Shaping a minibinder against an AraC-family regulator

The starting design is an 86-residue minibinder that meets its target with three helices and a loop. The target is a putative AraC-family transcriptional regulator from Burkholderiales, possibly just one domain of it.

Target sequence: MAVDRAYRSEDLSIASLATRLSAPEYRLRRLINQRLGHRNFNAFVNGFRLAEAMAALADPGKRDLPVLTIALTAGFQSIGPFNRAFKTATGLTPTEFRREKLAES

Starting design: HKKEEEIDKLFEEVEKKFLKKLDDDLYEIAFGNGISKEKFEKIRKEAKKAVKKQAKQFGGHVSKEMIKTIYFGYMIIFIIRLKEEQ

The binder's third helix lies along a largely hydrophobic surface. Its Phe72 rests against target Leu31, Ile32, Leu36 and Phe44, while its Ile76, Ile79 and Ile80 gather around target Leu21. The first helix brings binder Lys21, Leu22 and Asp25 up to target Arg35. In the second helix, binder Phe58 covers target Ala51, Met54 and Ala55, and in the following loop binder His61 hydrogen-bonds to target Glu100.

All structures and binding effects here are computed predictions, not measurements. Each variant mutates the incumbent, meaning the best binder design so far.

1. Q: Is L22A expected to be affinity-enhancing or affinity-reducing? A: Expected to be reducing. Leu22, in the binder's first helix, lies against target Arg35, whereas alanine only grazes that residue and target Leu31. Binder Asn33 also loses its hydrogen bond to target Ser22. Arginine has a hydrocarbon stem that a leucine can lean on, and a lone methyl group is probably too short to do the same. The starting design remains the incumbent.

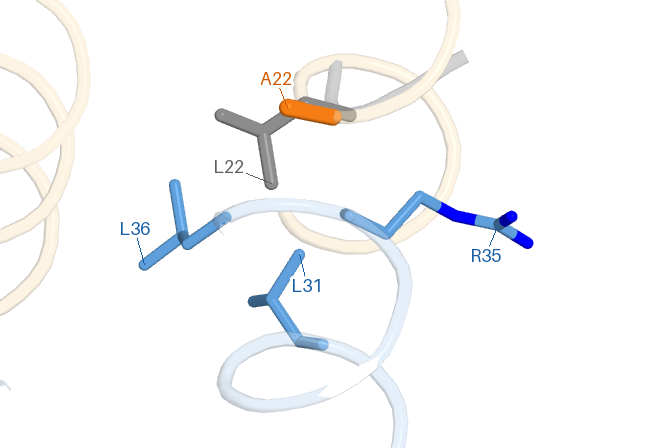
L22A beside target Leu31, Arg35 and Leu36, with the old side chain in gray, the new one in orange and target residues in blue. Each close-up shows one of several predicted models, with close polar atoms joined by dashes; some don't hold up in repeat predictions, and the text doesn't count them.

2. Q: Will H61R/F78M let the binder engage the target more strongly? A: No, about as strongly, by prediction. In the binder's loop, Arg61 keeps histidine's contacts with target Leu92 and Phe97 and turns the hydrogen bond with target Glu100 into a salt bridge. It also brings positive charge near target Lys101, which may cancel the benefit. In the third helix, binder Phe78 only brushed target Val3, and methionine finds no lasting partner. A few contacts elsewhere lapse, including the bond from binder Asn33 to target Ser22, so losing that bond need not be costly. Neither mutation is kept.

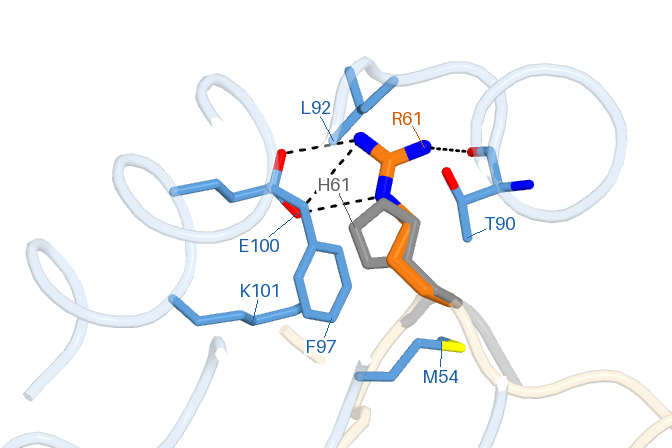
H61R among target Leu92, Phe97, Glu100 and Lys101.

3. Q: Does I79T render the binder less effective at binding the target? A: Yes, it is predicted to be less effective. Threonine still touches target Leu21 from the third helix, as isoleucine did, but the surroundings rearrange. Binder Ala30 and Lys83 come against that leucine, while binder Ile29 loses contact with it and with target Ala23, and binder Asn33 no longer bonds to the leucine's backbone. A smaller, polar side chain seems to support this hydrophobic cluster less well. The incumbent keeps Ile79.

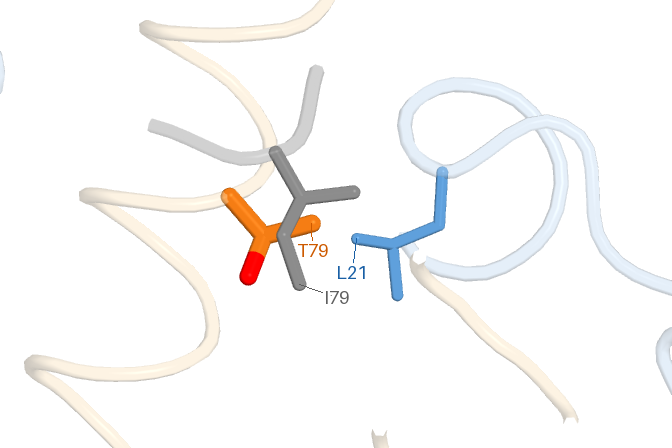
I79T next to target Leu21.

4. Q: Would the binder bind better or worse after L22Q? A: Worse, the prediction suggests. Glutamine reaches target Arg35, as leucine does. Farther along the first helix, however, binder Ile29 parts from target Ala23 and Arg27, and binder Asn33 loses its bond to target Ser22. Taken with the alanine result, this implies that reach alone is insufficient and that the position prefers a sizeable nonpolar side chain. The mutation is dropped.

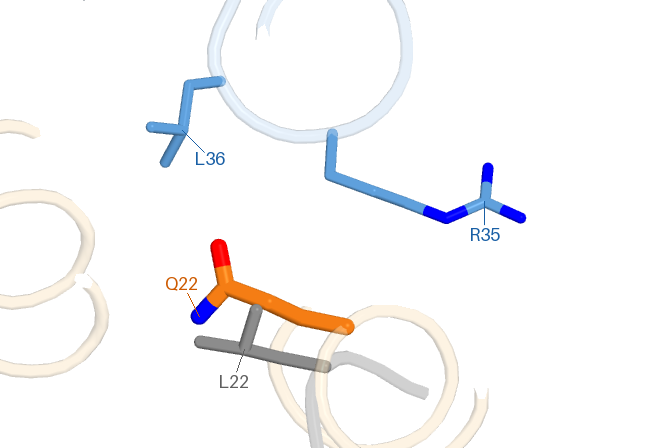
L22Q beside target Arg35 and Leu36.

5. Q: Is E65Q best categorised as affinity-enhancing, affinity-reducing or affinity-neutral? A: Affinity-enhancing, as modelled. Glu65, early in the binder's third helix, had no stable partner on the target. Glutamine hydrogen-bonds to the backbone of target Leu36 and Gly37 and rests against target His38. The two side chains are nearly the same size, but an amide can donate hydrogen bonds to backbone carbonyls and a carboxylate cannot, which plausibly explains the gain. This variant becomes the incumbent.

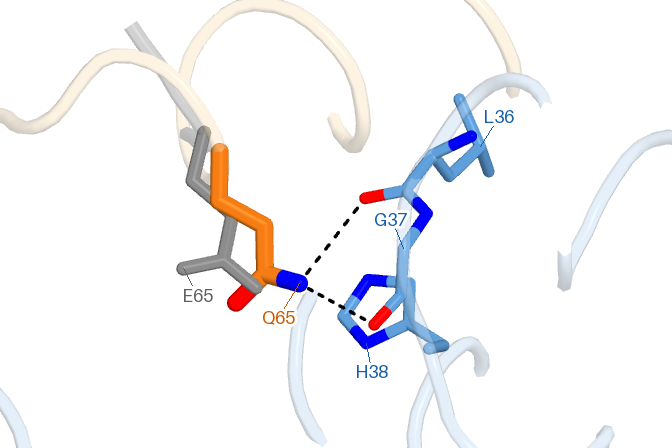
E65Q with target Leu36, Gly37 and His38.

6. Q: Is K21E expected to enhance affinity or reduce it? A: Expected to do neither. Lys21, in the binder's first helix, lies against target Arg35, and glutamate keeps that contact while adding a salt bridge. Binder Tyr74 and Ile77 also pick up target Val3 and Ala6, respectively. The new charge pair looks attractive, but it may only repay the cost of taking water away from both charges. The incumbent stands.

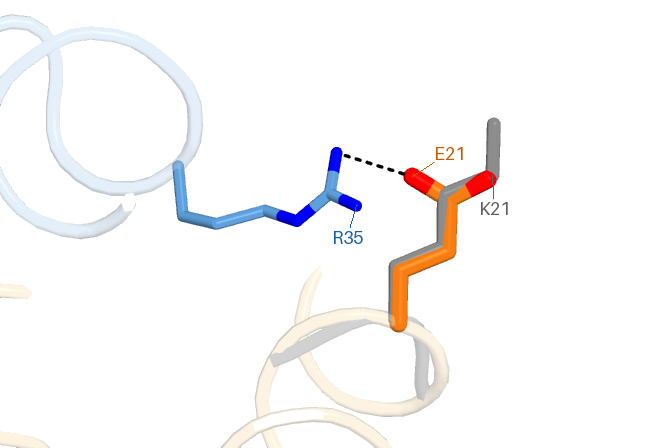
K21E next to target Arg35.

7. Q: Will L22I/G60R let the binder engage the target more strongly? A: Yes, more strongly, according to the prediction. Binder Ile22 preserves leucine's nonpolar bulk and its contact with target Arg35. In the binder's loop, Gly60 only skimmed target Lys101, whereas Arg60 reaches out to form a salt bridge with target Glu100. That bridge is the more visible change, but neither mutation is tested alone, so the credit belongs to the pair. Both pass into the new incumbent.

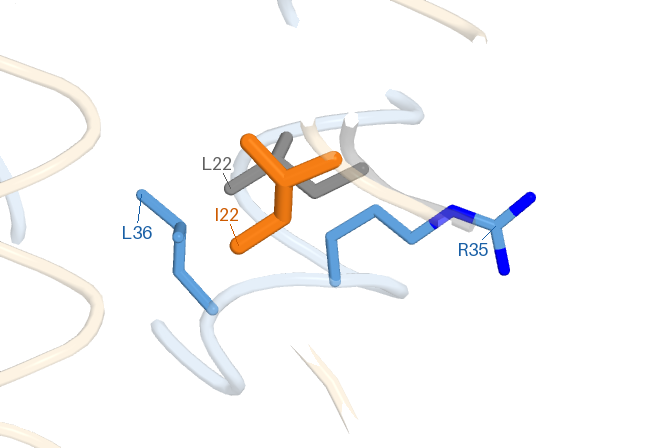
L22I beside target Arg35 and Leu36.

8. Q: Does R60K/H61Y make the binder less effective at binding the target? A: No, it is computed to be about equally effective. Binder Lys60 maintains the salt bridge to target Glu100, suggesting that either positive side chain can serve. Binder Tyr61 retains histidine's hydrogen bond to that glutamate and its contacts with target Leu92 and Phe97. It gives up a bond to the backbone of target Thr90, and instead leans on that threonine and the glutamate. The exchange appears even, and the incumbent is unchanged.

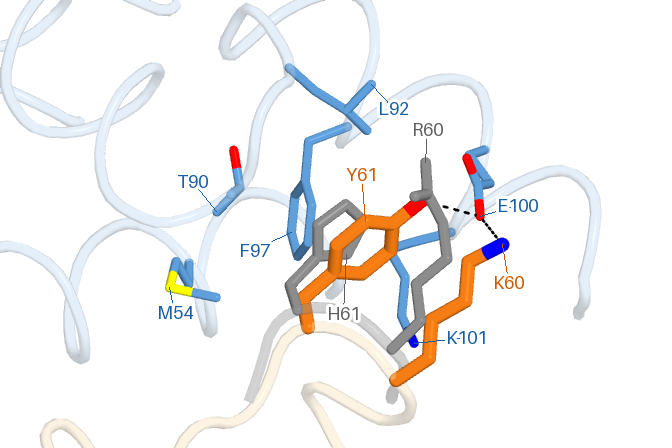
R60K/H61Y near target Thr90, Leu92, Phe97 and Glu100.

9. Q: Would binding be better or worse after K68M/F72V? A: Better, by prediction. Both positions lie in the binder's third helix. Its Lys68 hardly reached target Arg35 and Leu36, while methionine settles against the leucine. Binder Val72 loses phenylalanine's contact with target Ile32 but keeps target Leu31, Leu36 and Phe44. Nearby, binder Ile22 gains target Leu31 and Leu36, and binder Asp25 trades contact with target Leu31 for a salt bridge to target Arg30. Methionine may suit this greasy patch better than a charge does, and removing the ring may let the first helix fit more closely, though their contributions cannot be separated. The pair is carried forward.

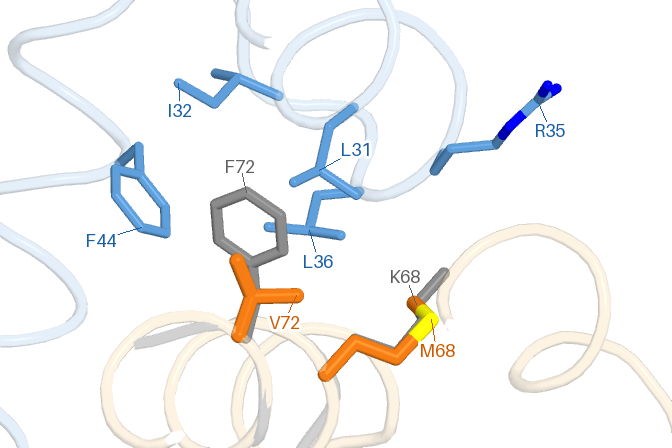
K68M/F72V among target Leu31, Ile32, Arg35, Leu36 and Phe44.

10. Q: Does K3E/H61Y count as affinity-enhancing, affinity-reducing or affinity-neutral? A: Affinity-neutral, as computed. Near the binder's amino terminus, Lys3 had no persistent target contact, and glutamate there sits close to the like charge of target Glu104. Binder Tyr61 keeps histidine's partners and also spreads onto target Thr90 and Lys101. From this variant alone, repulsion could be masking a gain, or both mutations could matter little. Neither is adopted.

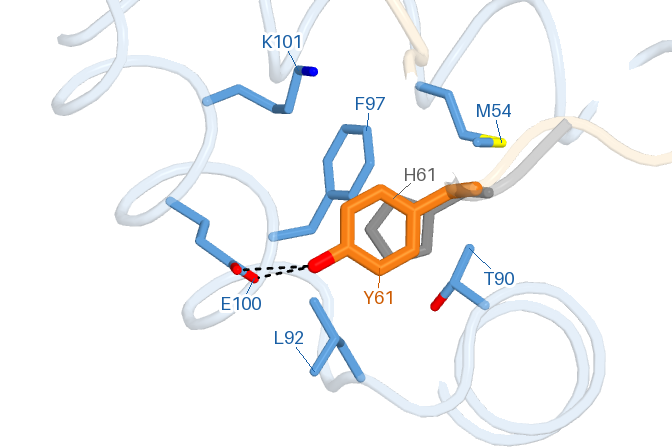
H61Y among target Thr90, Leu92, Phe97, Glu100 and Lys101.

11. Q: Is H61Y alone expected to be affinity-enhancing or affinity-reducing? A: Expected to be neither. Like histidine, tyrosine touches target Leu92 and Phe97 and hydrogen-bonds to target Glu100. It adds packing against that glutamate and target Thr90, and the backbone of binder Gln57 gains a bond to target Lys101. A hidden gain in the previous variant now looks unlikely. Histidine apparently already supplies what this spot can use, and it stays.

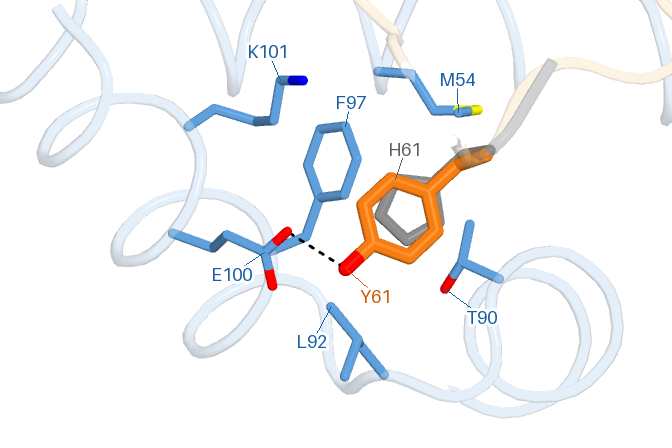
H61Y with target Met54, Thr90, Leu92, Phe97 and Glu100.

12. Q: Will K21A/Q57K let the binder hold the target more strongly? A: No, the modelled hold is about as strong. Binder Ala21 still touches target Arg35 and removes the positive charge that lysine placed beside it. In the second helix, binder Gln57 only grazed target Ala55 and Lys101, and lysine makes firmer contact with the alanine. Both changes look helpful, so the contacts do not explain the flat result. The incumbent remains.

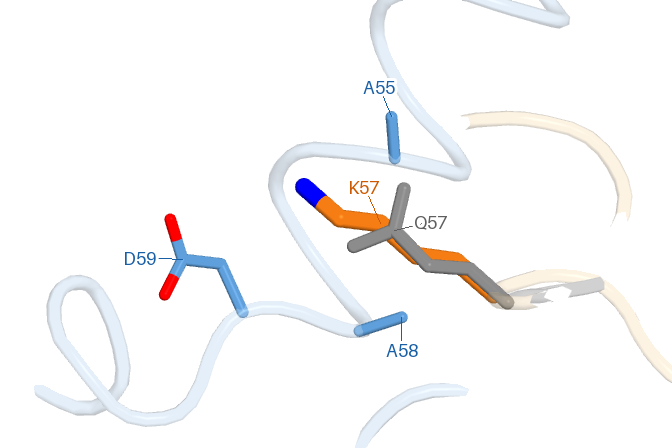
Q57K near target Ala55, Ala58 and Asp59.

13. Q: Does Q57K by itself render the binder less effective? A: No, its predicted binding is much the same. Glutamine's glancing contacts with target Ala55 and Lys101 give way to similarly faint ones with target Ala58 and Lys101. The firmer contact of the previous variant does not recur, which suggests that this side chain is peripheral to the interface. The binder keeps Gln57.

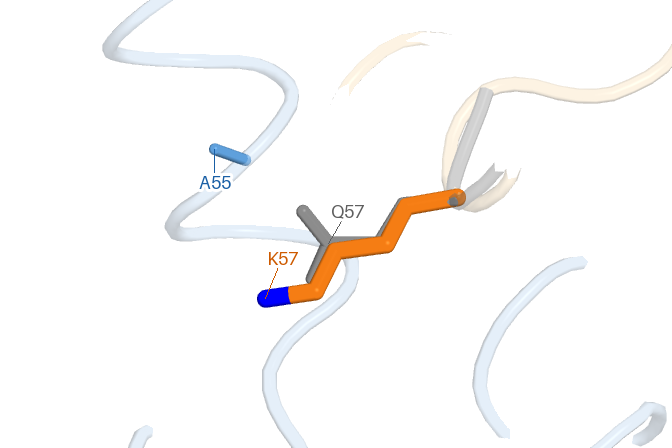
Q57K next to target Ala55.

14. Q: Would the binder bind better or worse after K21A alone? A: Neither, it is expected to be similar. Alanine again keeps the contact with target Arg35 while relieving the pairing of like charges. Positive, negative and neutral side chains have now fared alike at binder position 21, so charge there seems to matter little. The mutation is not kept.

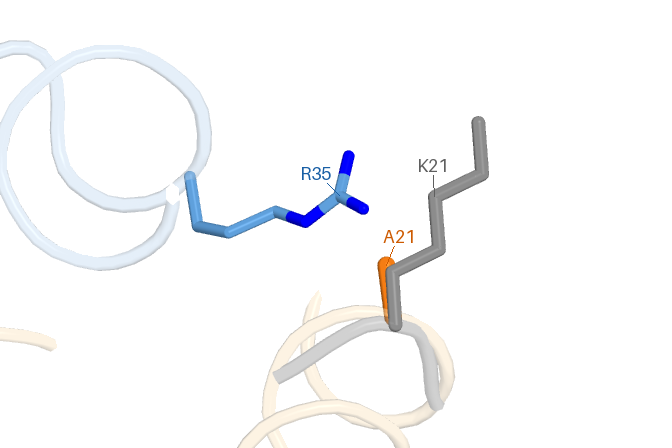
K21A next to target Arg35.

15. Q: Which category fits I22R/F58M: affinity-enhancing, affinity-reducing or affinity-neutral? A: Affinity-reducing, and by a large predicted margin. Binder Ile22 nestled against target Leu31, Arg35 and Leu36, whereas arginine offers only a hydrogen bond from its backbone to target Arg35. Binder Met58 retains target Met54 and a backbone bond to target Lys101, but loses the ring's contacts with target Ala51 and Ala55. Elsewhere, binder Asp25 gains a salt bridge to target Arg27, and binder Ile76 leaves target Phe44. Thinning two hydrophobic patches at once is a likely cause, though the blame cannot be divided between the mutations. Both are discarded.

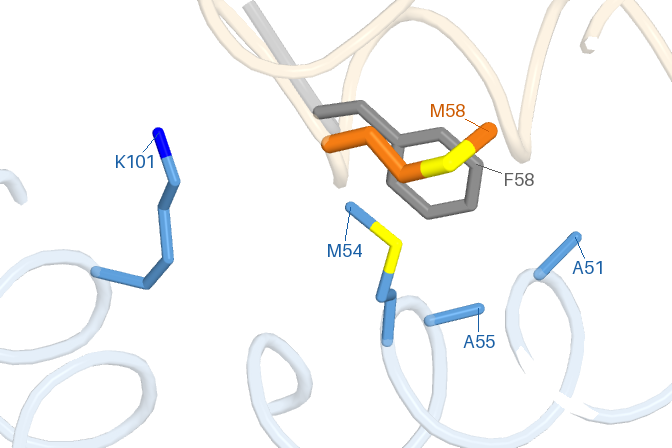
F58M among target Ala51, Met54, Ala55 and Lys101.

16. Q: Is Q57K/H61Y expected to raise affinity or lower it? A: Expected to do neither. Binder Lys57 replaces glutamine's faint contacts with a hydrogen bond to target Lys101, but makes it through the backbone, which needs no particular side chain. Binder Tyr61 again adds target Thr90 to histidine's partners. Each mutation was neutral alone, and combining them reveals no cooperation. The incumbent holds.

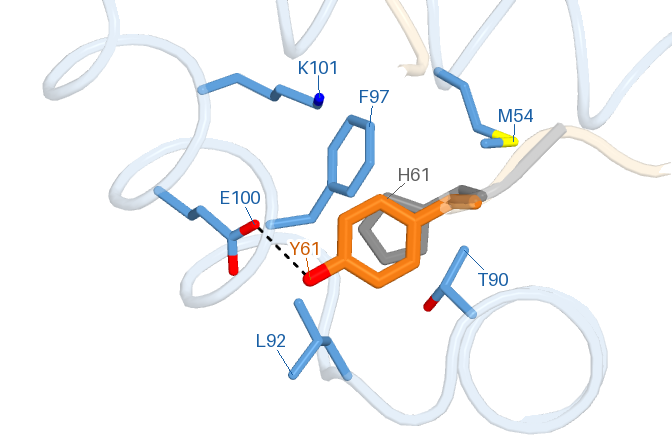
H61Y beside target Thr90, Leu92, Phe97 and Glu100.

17. Q: Will I80L/K83L let the binder engage the target more strongly? A: No, about as strongly, as modelled. At the end of the third helix, binder Leu80 keeps isoleucine's contacts with target Arg20 and Leu21 and adds target Val3. Binder Leu83 rests on target Leu21, giving up lysine's hydrogen bonds to target Ser22 and the backbone of target Arg20. Binder Glu84 also loses its salt bridge to that arginine. Added nonpolar contact may roughly balance the lost polar bonds. Neither mutation is retained.

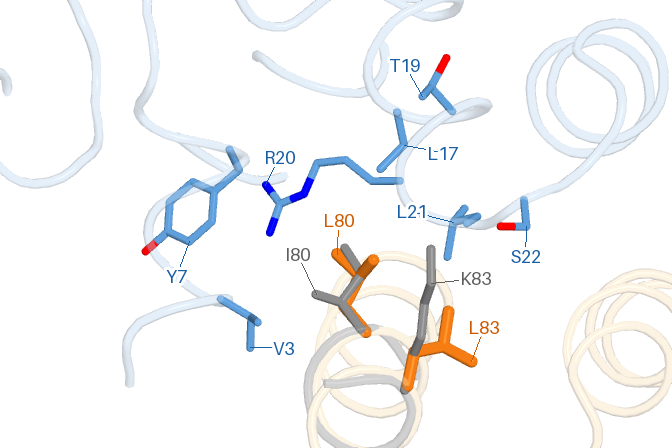
I80L/K83L near target Val3, Arg20, Leu21 and Ser22.

18. Q: Does K21G/F58I leave the binder less effective at binding the target? A: No, it is predicted to be about equally effective. Binder Gly21 exchanges lysine's packing and like charge at target Arg35 for a backbone hydrogen bond to it. Binder Ile58 keeps target Ala51 and Met54 and the backbone bond to target Lys101. It loses target Ala55, which binder Gln57 now covers. An aromatic ring therefore seems dispensable here, at least in this pairing. The incumbent is unchanged.

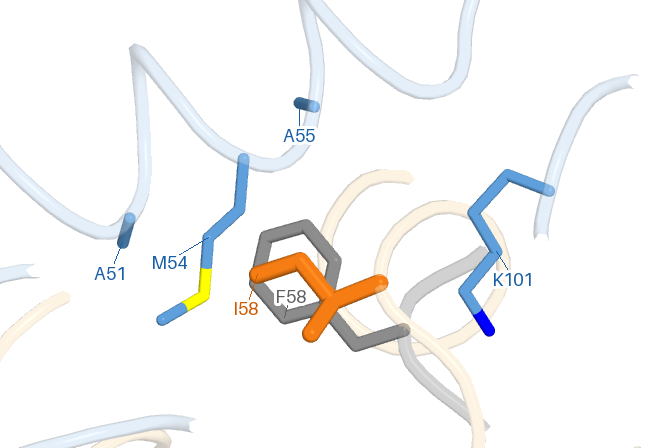
F58I among target Ala51, Met54, Ala55 and Lys101.

The best design overall carries L22I/G60R/E65Q/K68M/F72V. It is predicted to bind far better than the starting design, and its interface is modelled with confidence.

Final design: HKKEEEIDKLFEEVEKKFLKKIDDDLYEIAFGNGISKEKFEKIRKEAKKAVKKQAKQFGRHVSKQMIMTIYVGYMIIFIIRLKEEQ

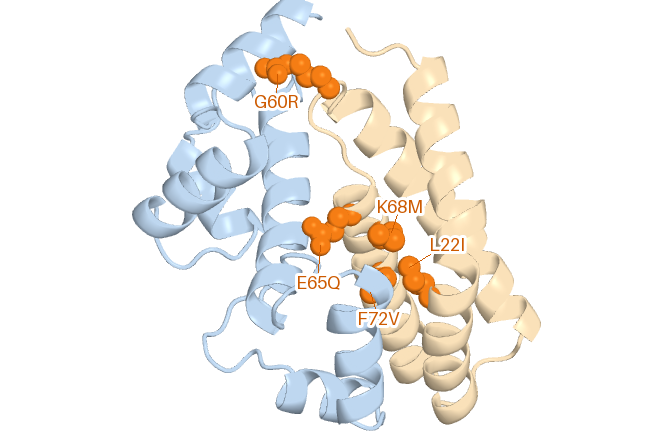
The whole final complex, with the target in pale blue, the binder in pale orange and the side chains that differ from the start as orange spheres.

The predictions favor a binder that covers the target's hydrophobic surface with well-fitting nonpolar side chains. Binder Ile22, Met68 and Val72 share the patch formed by target Leu31, Leu36 and Phe44, and binder Ile29, Ile76, Ile79 and Ile80 surround target Leu21. Binder position 58 appears to need a hydrophobic group spanning target Ala51 and Met54, as phenylalanine and isoleucine both do.

Around that core, the predictions favor a hydrogen-bond donor such as glutamine at binder position 65, facing the backbone of target Leu36 and Gly37. This is the only gain traced to a single mutation. They also support a positive residue at binder position 60, opposite target Glu100, beside a residue at position 61 that can both pack and bond, whether histidine, tyrosine or arginine.

They argue against small or polar residues at binder position 22, threonine at position 79, and especially the combination I22R/F58M. The changes tried at binder positions 21, 57 and 61 bring no predicted gain, even when they add a contact that looks appealing.